Researcher: Which surface of the target does the binder cover?

Modeller: A patch of strands and loops on a DUF4402 domain-containing protein from Bacteroidota. All structures and outcomes here are computed rather than measured, with binding judged by scoring predicted complexes.

Researcher: The target sequence is: MMTRITTAVALFLLLSLAGRSQVSLTAQAYAEVMEALSATETSQMNFGRFSTLMNGGQVILSPSGERSSQGSVMLNGGFAQPGIFTVTGAPDASFTIQLPQGPALLMHQGSNKIMTVDGWASDPPAGNGNIILQQGQETVSIGATLQVGPIEDNPVGMYTGSFSLTFAYN

The starting minibinder, 66 residues long, is: MSISEIYYEGKYRAYKIKSGDNYYLVLQDIDNSMNYVSVKYDKDDDIDEVIEEAKEELEEKLREEQ

The two are predicted to dock like this:
């Protein structure tokens, strides 16, 4: 038993040595430490108040805070506002915005019914690599489109949820 | 746009969402609504496989946040 194990280990080591076609090199590595990139939500996205008719529709909220509707949705005032974030980090560094990859959910507080949020937009635009932290700070505004179903799918009441953004240095 | 709820297990809730020409599966932790992922899929994909992909993505997201 011990002889077989010893022989197998020795053979494995010999095969490792014989089978090795190797190159060795000295490589360089670099790292840079930057001031941490951070963000604070300073305004929560709110689509305001609206009523739905038989077929539902959309509430469209721009990053500038302009609200409109499509389909069988009638806007009824309320305070609509974009999501607003203050991004801080290294002075004069540039960063990018990564918008949510798909729909977010708003949950009805009295049931398991949902609305979805998509059509994400930002100011500055998310594809823009020229967003500069002037004096280490920049404001990002987020708009989106709320998808509203008919009343049987979206009963009256408050709908709440969350979404994720990513900010990253260039 | 259409939404179909698919209750996967006692821990997760899943929704099939069609938005325009795109299909998404949204998998959400029942106990924390901020823990969710959206996975884009094709109309002819096997939904059970999409759900498993979403579970893996959500679990990875939670590990990275710990």
């Amino acid at each position: 038993m011990m002889t077989r194990i010893t022989t197998a280990v020795a053979l494995f080591l010999l095969l490792s040595l014989a089978g090795r076609s190797q190159v060795s090199l000295t490589a360089q590595a670099y790292a840079e430490v930057m001031e941490a990139l951070s963000a604070t939500e300073t305004s929560q996205m709110n689509f305001g108040r609206f009523s739905t008719l038989m077929n539902g529709g959309q509430v469209i909220l721009s990053p500038s805070g302009e609200r409109s509707s499509q389909g069988s949705v009638m806007l009824n005032g309320g305070f609509a506002q974009p999501g607003i974030f203050t991004v801080t980090g290294a002075p004069d560094a540039s960063f990018t915005i990564q918008l949510p990859q798909g729909p977010a959910l708003l949950m009805h507080q009295g049931s398991n019914k949902i609305m979805t949020v998509d059509g994400w937009a930002s100011d500055p635009p998310a594809g823009n690599g020229n967003i500069i932290l002037q004096q280490g700070q920049e404001t990002v505004s987020i708009g989106a489109t709320l998808q509203v179903g008919p009343i049987e799918d979206n009963p009256v009441g408050m709908y709440t949820g969350s979404f994720s953004l990513t900010f990253a240095y260039n | 746009m259409s939404i179909s709820e698919i209750y996967y297990e006692g821990k997760y809730r899943a929704y099939k969402i069609k938005s325009g020409d795109n299909y998404y599966l949204v998998l959400q932790d029942i106990d924390n609504s901020m823990n969710y992922v959206s996975v884009k899929y094709d109309k002819d994909d096997d939904i059970d496989e999409v759900i498993e992909e979403a579970k893996e993505e959500l679990e990875e997201k939670l590990r990275e946040e710990q």

What happens on changing Ile3 to Leu, in the binder's first strand?

Modeller: Ile3 has no dependable contacts, since the starting design cannot be placed reliably. The candidate ranks higher and becomes the working design. Leu3 rests against target Ile114, so leucine's shape may suit that hydrophobic neighbour better.

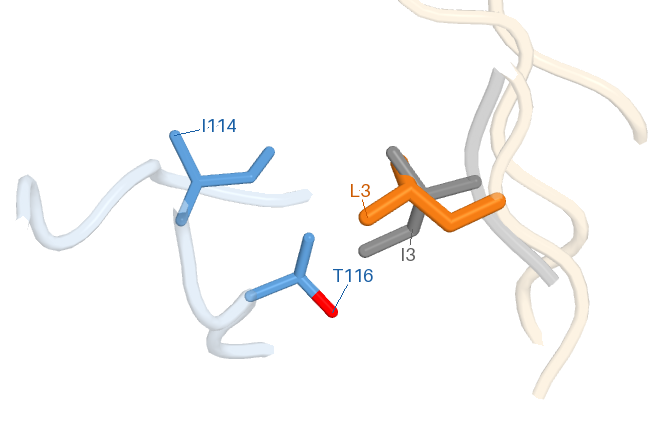
Ile3 to Leu is shown near target Ile114 and Thr116, with the old side chain gray, the new one orange and target residues blue. Throughout, dashed lines are the polar contacts of just the one model drawn; the description keeps to bonds found in a majority of the models.

Researcher: What about Glu5 to Gln, Tyr15 to Ser and Ser19 to Tyr?

Modeller: Glu5 grazes target Asn112, Tyr15 covers target Leu105 and Ile114, and Ser19 hydrogen-bonds to target Asp118. This candidate ranks lower and has no reliable placement. Losing the ring at 15 or the serine's bond could be responsible.

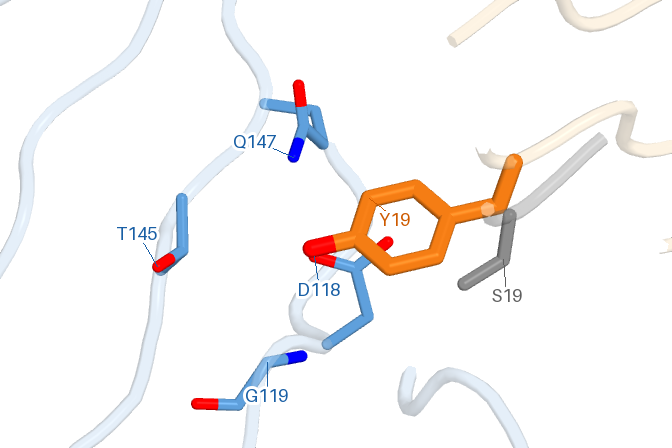
Ser19 to Tyr is overlaid on the earlier pose near target Asp118, Thr145 and Gln147.

Researcher: And Ser2 to Asn with Ser38 to Asn?

Modeller: Ser2 has no lasting contact, while Ser38, in the fourth strand, brushes target Pro103. Predicted binding is improved, and both substitutions are kept. Asn38 lies against Pro103 and hydrogen-bonds to its backbone. Asn2 stays unengaged, making the longer reach at 38 the likelier cause.

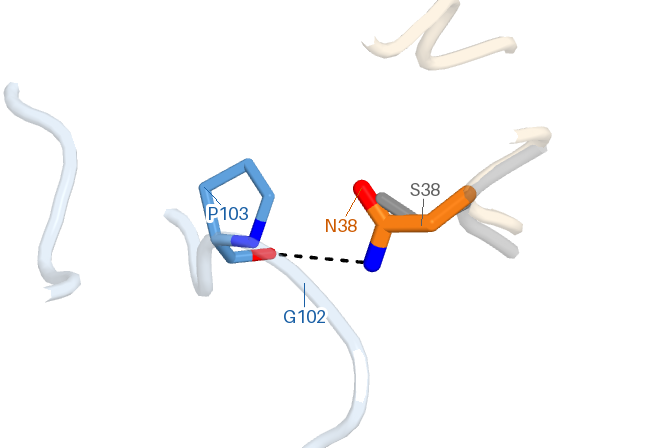
Ser38 to Asn is shown beside target Gly102 and Pro103.

Researcher: How do Ile17 to Thr and Tyr36 to Phe fare?

Modeller: Ile17, in the second strand, contacts target Pro103 and Thr116. Tyr36, in the fourth, touches target Leu105 and bonds to its backbone. The candidate ranks far lower, and its placement is uncertain. A more polar residue at 17, the missing hydroxyl at 36, or both may matter.

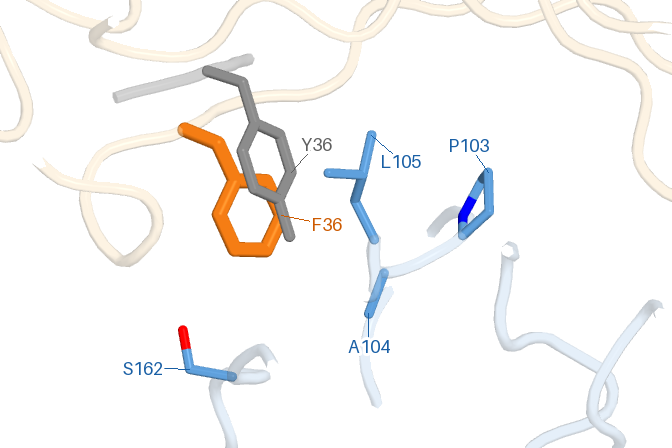
Tyr36 to Phe is shown with target Pro103, Ala104, Leu105 and Ser162.

Researcher: What of Ser33 to Phe, Met34 to Tyr and Asn38 to Ser?

Modeller: In a binder loop, Ser33 leans on target Met107 and Met34 grazes it, while Asn38 bonds to target Pro103. The combination is inferior by the score. Tyr34 bonds to target Thr160 and meets Gly161, but Phe33 only skims Met107 and Ser38 loses the backbone bond. Those losses plausibly outweigh the gain.

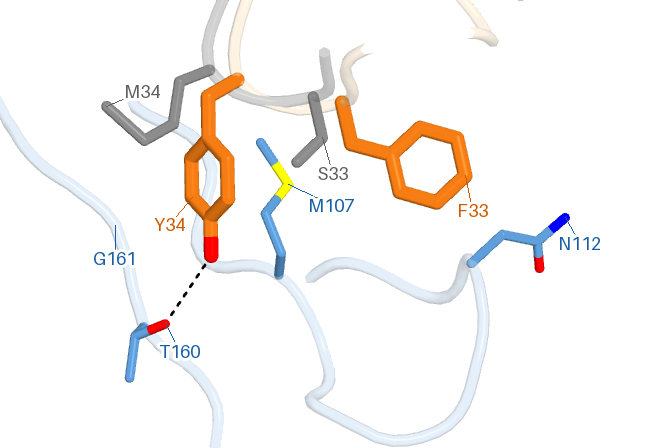
Met34 to Tyr and Ser33 to Phe appear with target Met107, Thr160 and Gly161.

Researcher: Take Leu3 to Ile, Met34 to Phe and Tyr36 to Met, where the old residues touch target Ile114, Met107 and Leu105 respectively.

Modeller: Predicted binding is reduced. The binder shifts, with Phe34 and Met36 reaching target Gly161 and Ser162. The bonds from Tyr36 to target Leu105 and from Ser19 to target Asp118 disappear, which may cost more than the new packing returns.

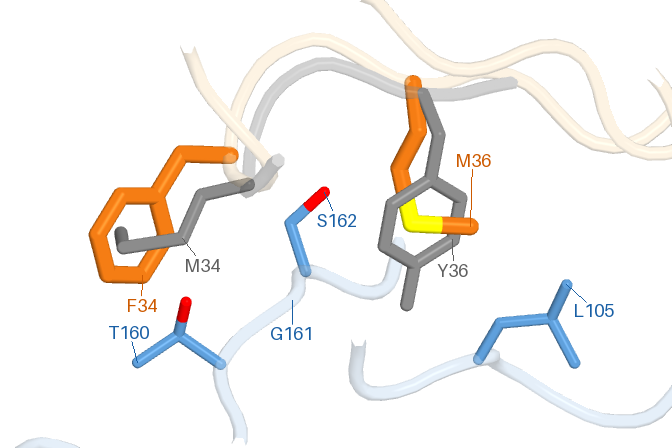
Tyr36 to Met and Met34 to Phe appear near target Leu105, Gly161 and Ser162, with the old binder overlaid on the new pose.

Researcher: What about Val26 to Ala with Met34 to Phe?

Modeller: Val26, in the third strand, sits against target Leu105, and Met34 grazes target Met107. This ranks higher and becomes the working design. Ala26 still touches Leu105, and Phe34 lies on target Gly161 and Ser162. Binder Glu5 and Tyr15 gain hydrogen bonds to target Asn112, and binder Gln28 reaches Leu105, though Tyr36 loses its bond there. Together, the substitutions may let the sheet settle more snugly.

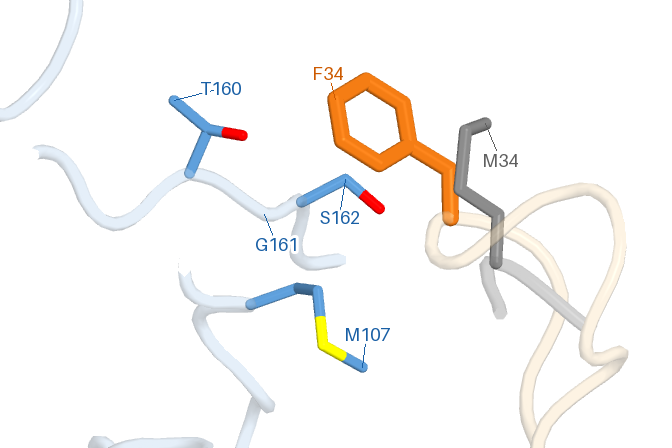
Met34 to Phe is shown with target Met107, Thr160, Gly161 and Ser162.

Researcher: Binder Asn38 now touches target Gly102 and Pro103, keeping its backbone bond. What does Asn38 to Asp do?

Modeller: Predicted binding is sharply reduced. Asp38 retains the packing but not the bond, and binder Glu5 loses its bond to target Asn112. Aspartate is charged and lacks the amide's hydrogen-bond donor, so it probably suits the proline's carbonyl poorly.

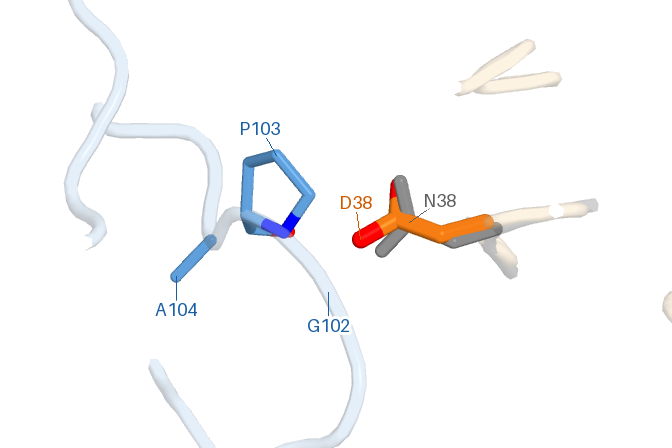
Asn38 to Asp is shown beside target Gly102, Pro103 and Ala104.

Researcher: And Glu5 to Ile, Ile17 to Met and Ala26 to Arg?

Modeller: Glu5 bonds to target Asn112, Ile17 contacts target Pro103 and Thr116, and Ala26 meets target Leu105. The candidate is far inferior by the score, with no trustworthy pose. A bulky, charged arginine beside leucine is one suspect, but it is not isolated.

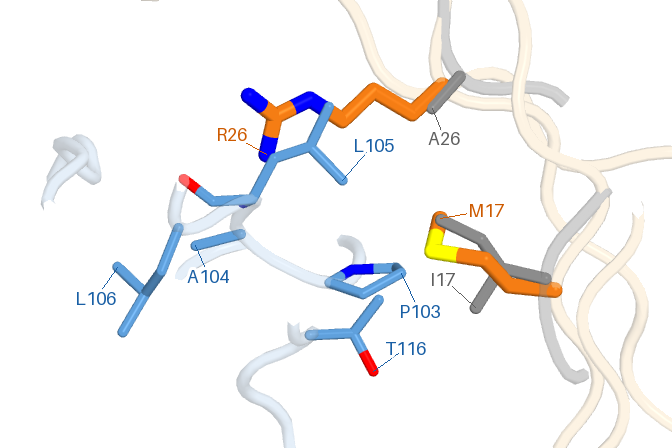
Ile17 to Met and Ala26 to Arg are overlaid on the earlier pose near target Pro103, Leu105 and Thr116.

Researcher: What about Ala26 to Pro alone, at that contact with target Leu105?

Modeller: It ranks much lower. Pro26 still touches Leu105, but binder Ile17, Ser19 and Gln28 lose packing against target Thr116, Asp118 and Leu105 respectively. Proline lacks a backbone amide hydrogen and probably distorts the sheet.

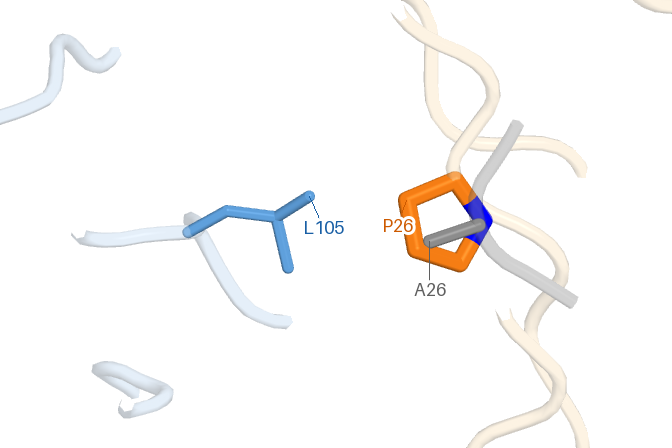
Ala26 to Pro is shown against target Leu105.

Researcher: Binder Phe34 lies on target Gly161 and Ser162. How does Phe34 to Gln fare?

Modeller: Predicted binding is essentially unchanged, so Phe34 stays. Gln34 only brushes that region, while binder Tyr36 regains its bond to target Leu105, perhaps offsetting the lost contacts.

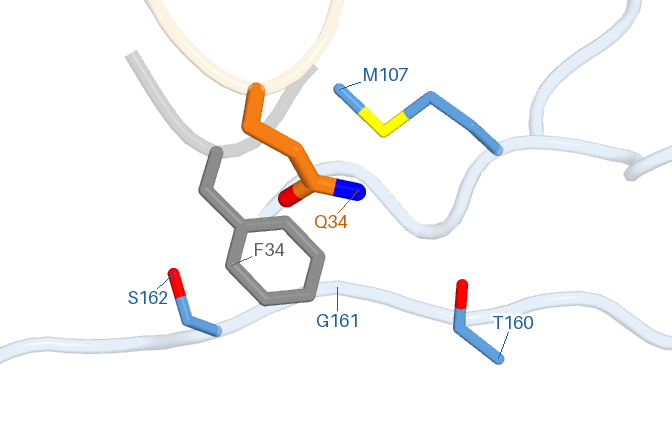
Phe34 to Gln is shown with target Met107, Thr160, Gly161 and Ser162.

Researcher: And Gln28 to Met, where the third strand touches target Leu105?

Modeller: The candidate is superior by the score, and Met28 is carried forward. It spans target Leu105 and Met107, while binder Leu3 gains target Thr116. A flexible nonpolar chain likely matches that hydrophobic pair better than an amide does.

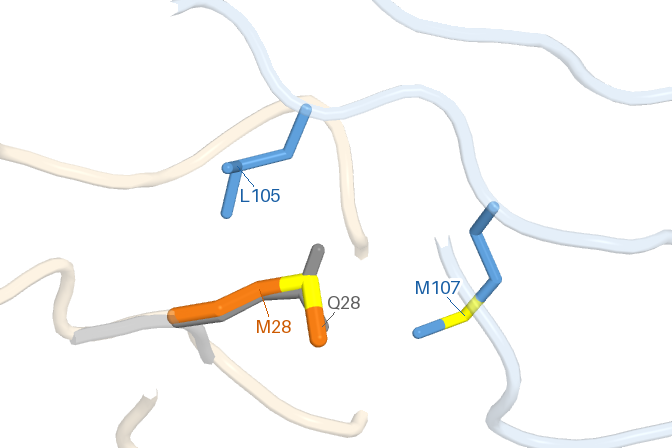
Gln28 to Met is shown beside target Leu105 and Met107.

Researcher: What follows from Glu5 to Asp, Phe34 to Tyr and Asn38 to His?

Modeller: Glu5 now just grazes target Asn112, Phe34 covers target Thr160 through Ser162, and Asn38 bonds to target Pro103. Predicted binding is greatly reduced. Tyr34 and His38 preserve their predecessors' contacts, Asp5 disengages, and some packing on target Thr116 and Asp118 goes. These modest changes do not explain so large a drop.

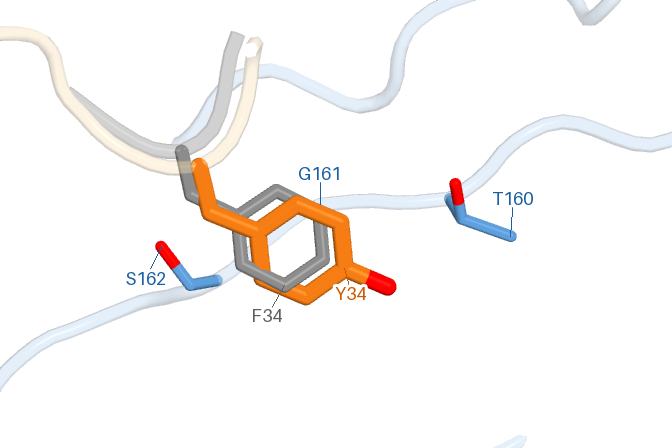
Phe34 to Tyr is shown with target Thr160, Gly161 and Ser162.

Researcher: How about Ile17 to Val with Asn22 to Asp?

Modeller: Ile17 rests on target Pro103 and Thr116, and Asn22 has no regular partner. The pair ranks lower. Val17 keeps both contacts and Asp22 makes none, so slightly poorer filling or the added charge might be the cause.

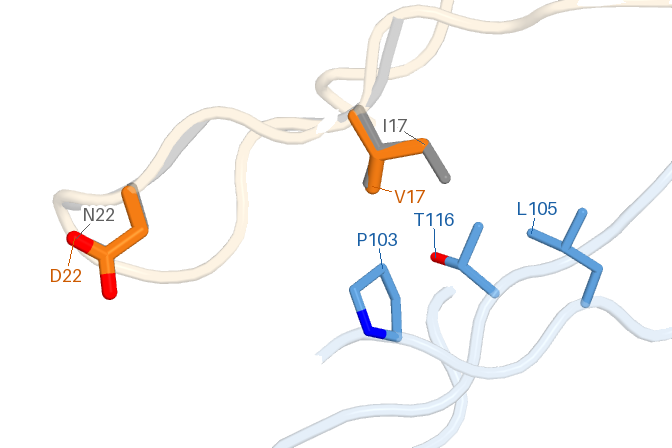
Ile17 to Val and Asn22 to Asp appear with target Pro103, Leu105 and Thr116.

Researcher: Suppose Ile17 to Val comes instead with Tyr8 to Asp, at a loop position without lasting target contact.

Modeller: That is also inferior by the score. Val17 keeps its partners and Asp8 has none, but binder Leu3, Ser19 and Asn38 each lose some packing. Valine is the common suspect, although both candidates also add a negative charge.

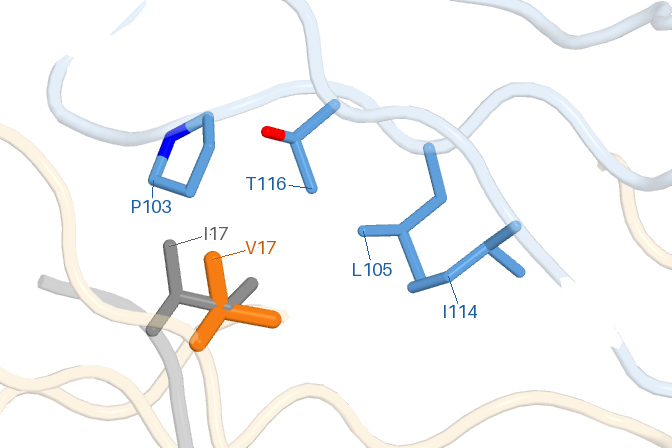
Ile17 to Val is shown among target Pro103, Leu105, Ile114 and Thr116.

Researcher: What about Tyr15 to Phe, Asp31 to Ala and Asp42 to Glu?

Modeller: Tyr15, in the second strand, covers target Leu105 and Ile114 and bonds to the backbone of target Asn112. Neither loop aspartate has a steady contact. Predicted binding is improved, and all three enter the working design. Phe15 keeps the packing, binder Arg13 takes over the bond, and Met28 leaves target Met107. The hydroxyl seems dispensable here, but Ala31 and Glu42 may contribute despite remaining unengaged.

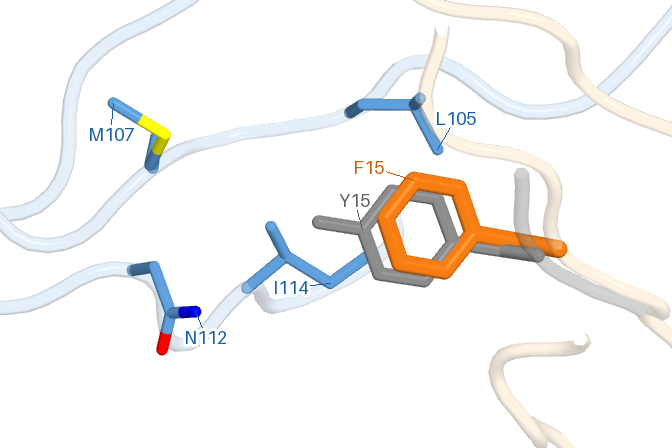
Tyr15 to Phe is shown with target Leu105, Met107, Asn112 and Ile114.

Researcher: And Met28 to Gln with Asn38 to Ser?

Modeller: Met28 touches target Leu105, and Asn38 holds target Gly102 and Pro103. This ranks far lower. Gln28 still meets Leu105, and Ser38 bonds to Pro103 without packing against it. Binder Tyr24 loses its bond to target Gln101. A looser fit along that target loop and greater polarity at 28 may both count.

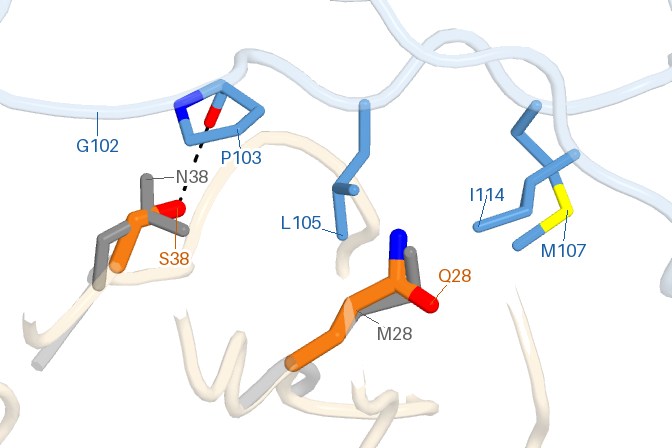
Asn38 to Ser and Met28 to Gln appear with target Gly102, Pro103, Leu105 and Met107.

Researcher: Consider Arg13 to Tyr and Asn38 to Trp, replacing residues that bond to the target backbone at Asn112 and Pro103.

Modeller: Predicted binding is reduced. Tyr13 lies against target Met107 and Asn112 without the bond, while Trp38 keeps its bond and also reaches target Gln101. The extra packing apparently fails to repay the loss of arginine or the bulk of tryptophan.

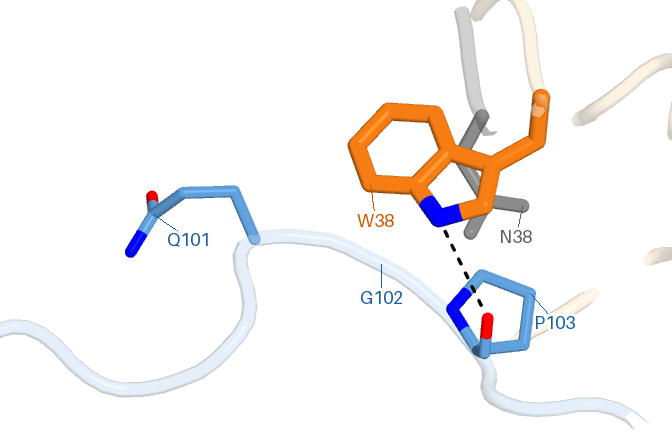
Asn38 to Trp is shown beside target Gln101, Gly102 and Pro103.

Researcher: What of Leu3 to Ile, Phe15 to Tyr and Asn38 to Ser?

Modeller: Leu3 touches target Ile114 and Thr116, Phe15 covers target Leu105 and Ile114, and Asn38 holds target Gly102 and Pro103. By the score, the candidate is far inferior. Ile3 keeps its partners, Tyr15 reclaims the bond to target Asn112 from binder Arg13, and Ser38 retains its bond but loses its packing. That loss may matter, though the effects cannot be separated.

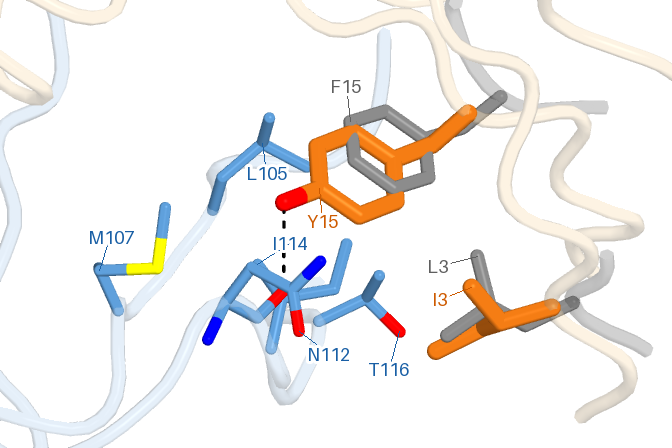
Phe15 to Tyr and Leu3 to Ile appear with target Leu105, Asn112, Ile114 and Thr116.

Researcher: Which design is best overall?

Modeller: The one carrying Asn2, Leu3, Phe15, Ala26, Met28, Ala31, Phe34, Asn38 and Glu42. It ranks far higher than the start, and its interface is predicted with confidence.

Its sequence is: MNLSEIYYEGKYRAFKIKSGDNYYLALMDIANSFNYVNVKYEKDDDIDEVIEEAKEELEEKLREEQ

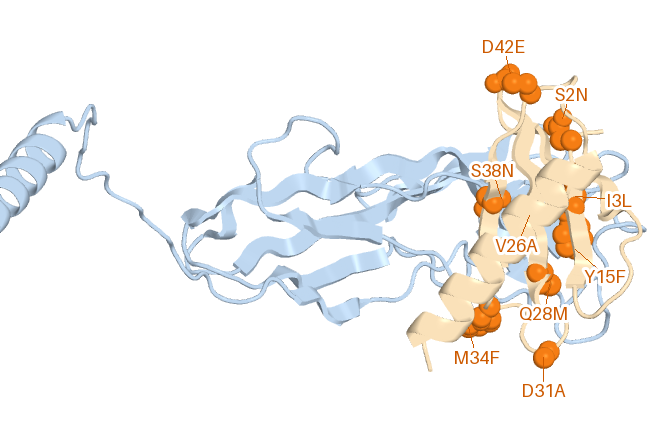
The final complex shows the target in pale blue, the binder in pale orange and the side chains that differ from the start as orange spheres.

Researcher: What does this target want from a binder?

Modeller: The predictions favor nonpolar cover over target Pro103, Leu105, Ile114 and Thr116, supplied by binder Leu3, a ring at 15, Ile17, a small Ala26 and Met28. Binder Tyr36 adds packing on target Ala104, Leu105 and Ser162. Phe34 covers the target loop around Gly161, though glutamine does about as well there.

Around that core, they favor hydrogen bonds from binder Arg13, Tyr24, Tyr36 and Asn38 to the target backbone at Asn112, Gln101, Ser162 and Pro103 respectively, and from Ser19 to target Asp118. Position 38 appears best served by a neutral amide that both packs and donates a bond.

The clearest things to avoid are aspartate at 38 and proline at 26, each of which alone sharply reduces predicted binding. Arginine at 26 and replacements for Ile17 or Tyr36 also look unfavorable, though that evidence comes only from combined substitutions.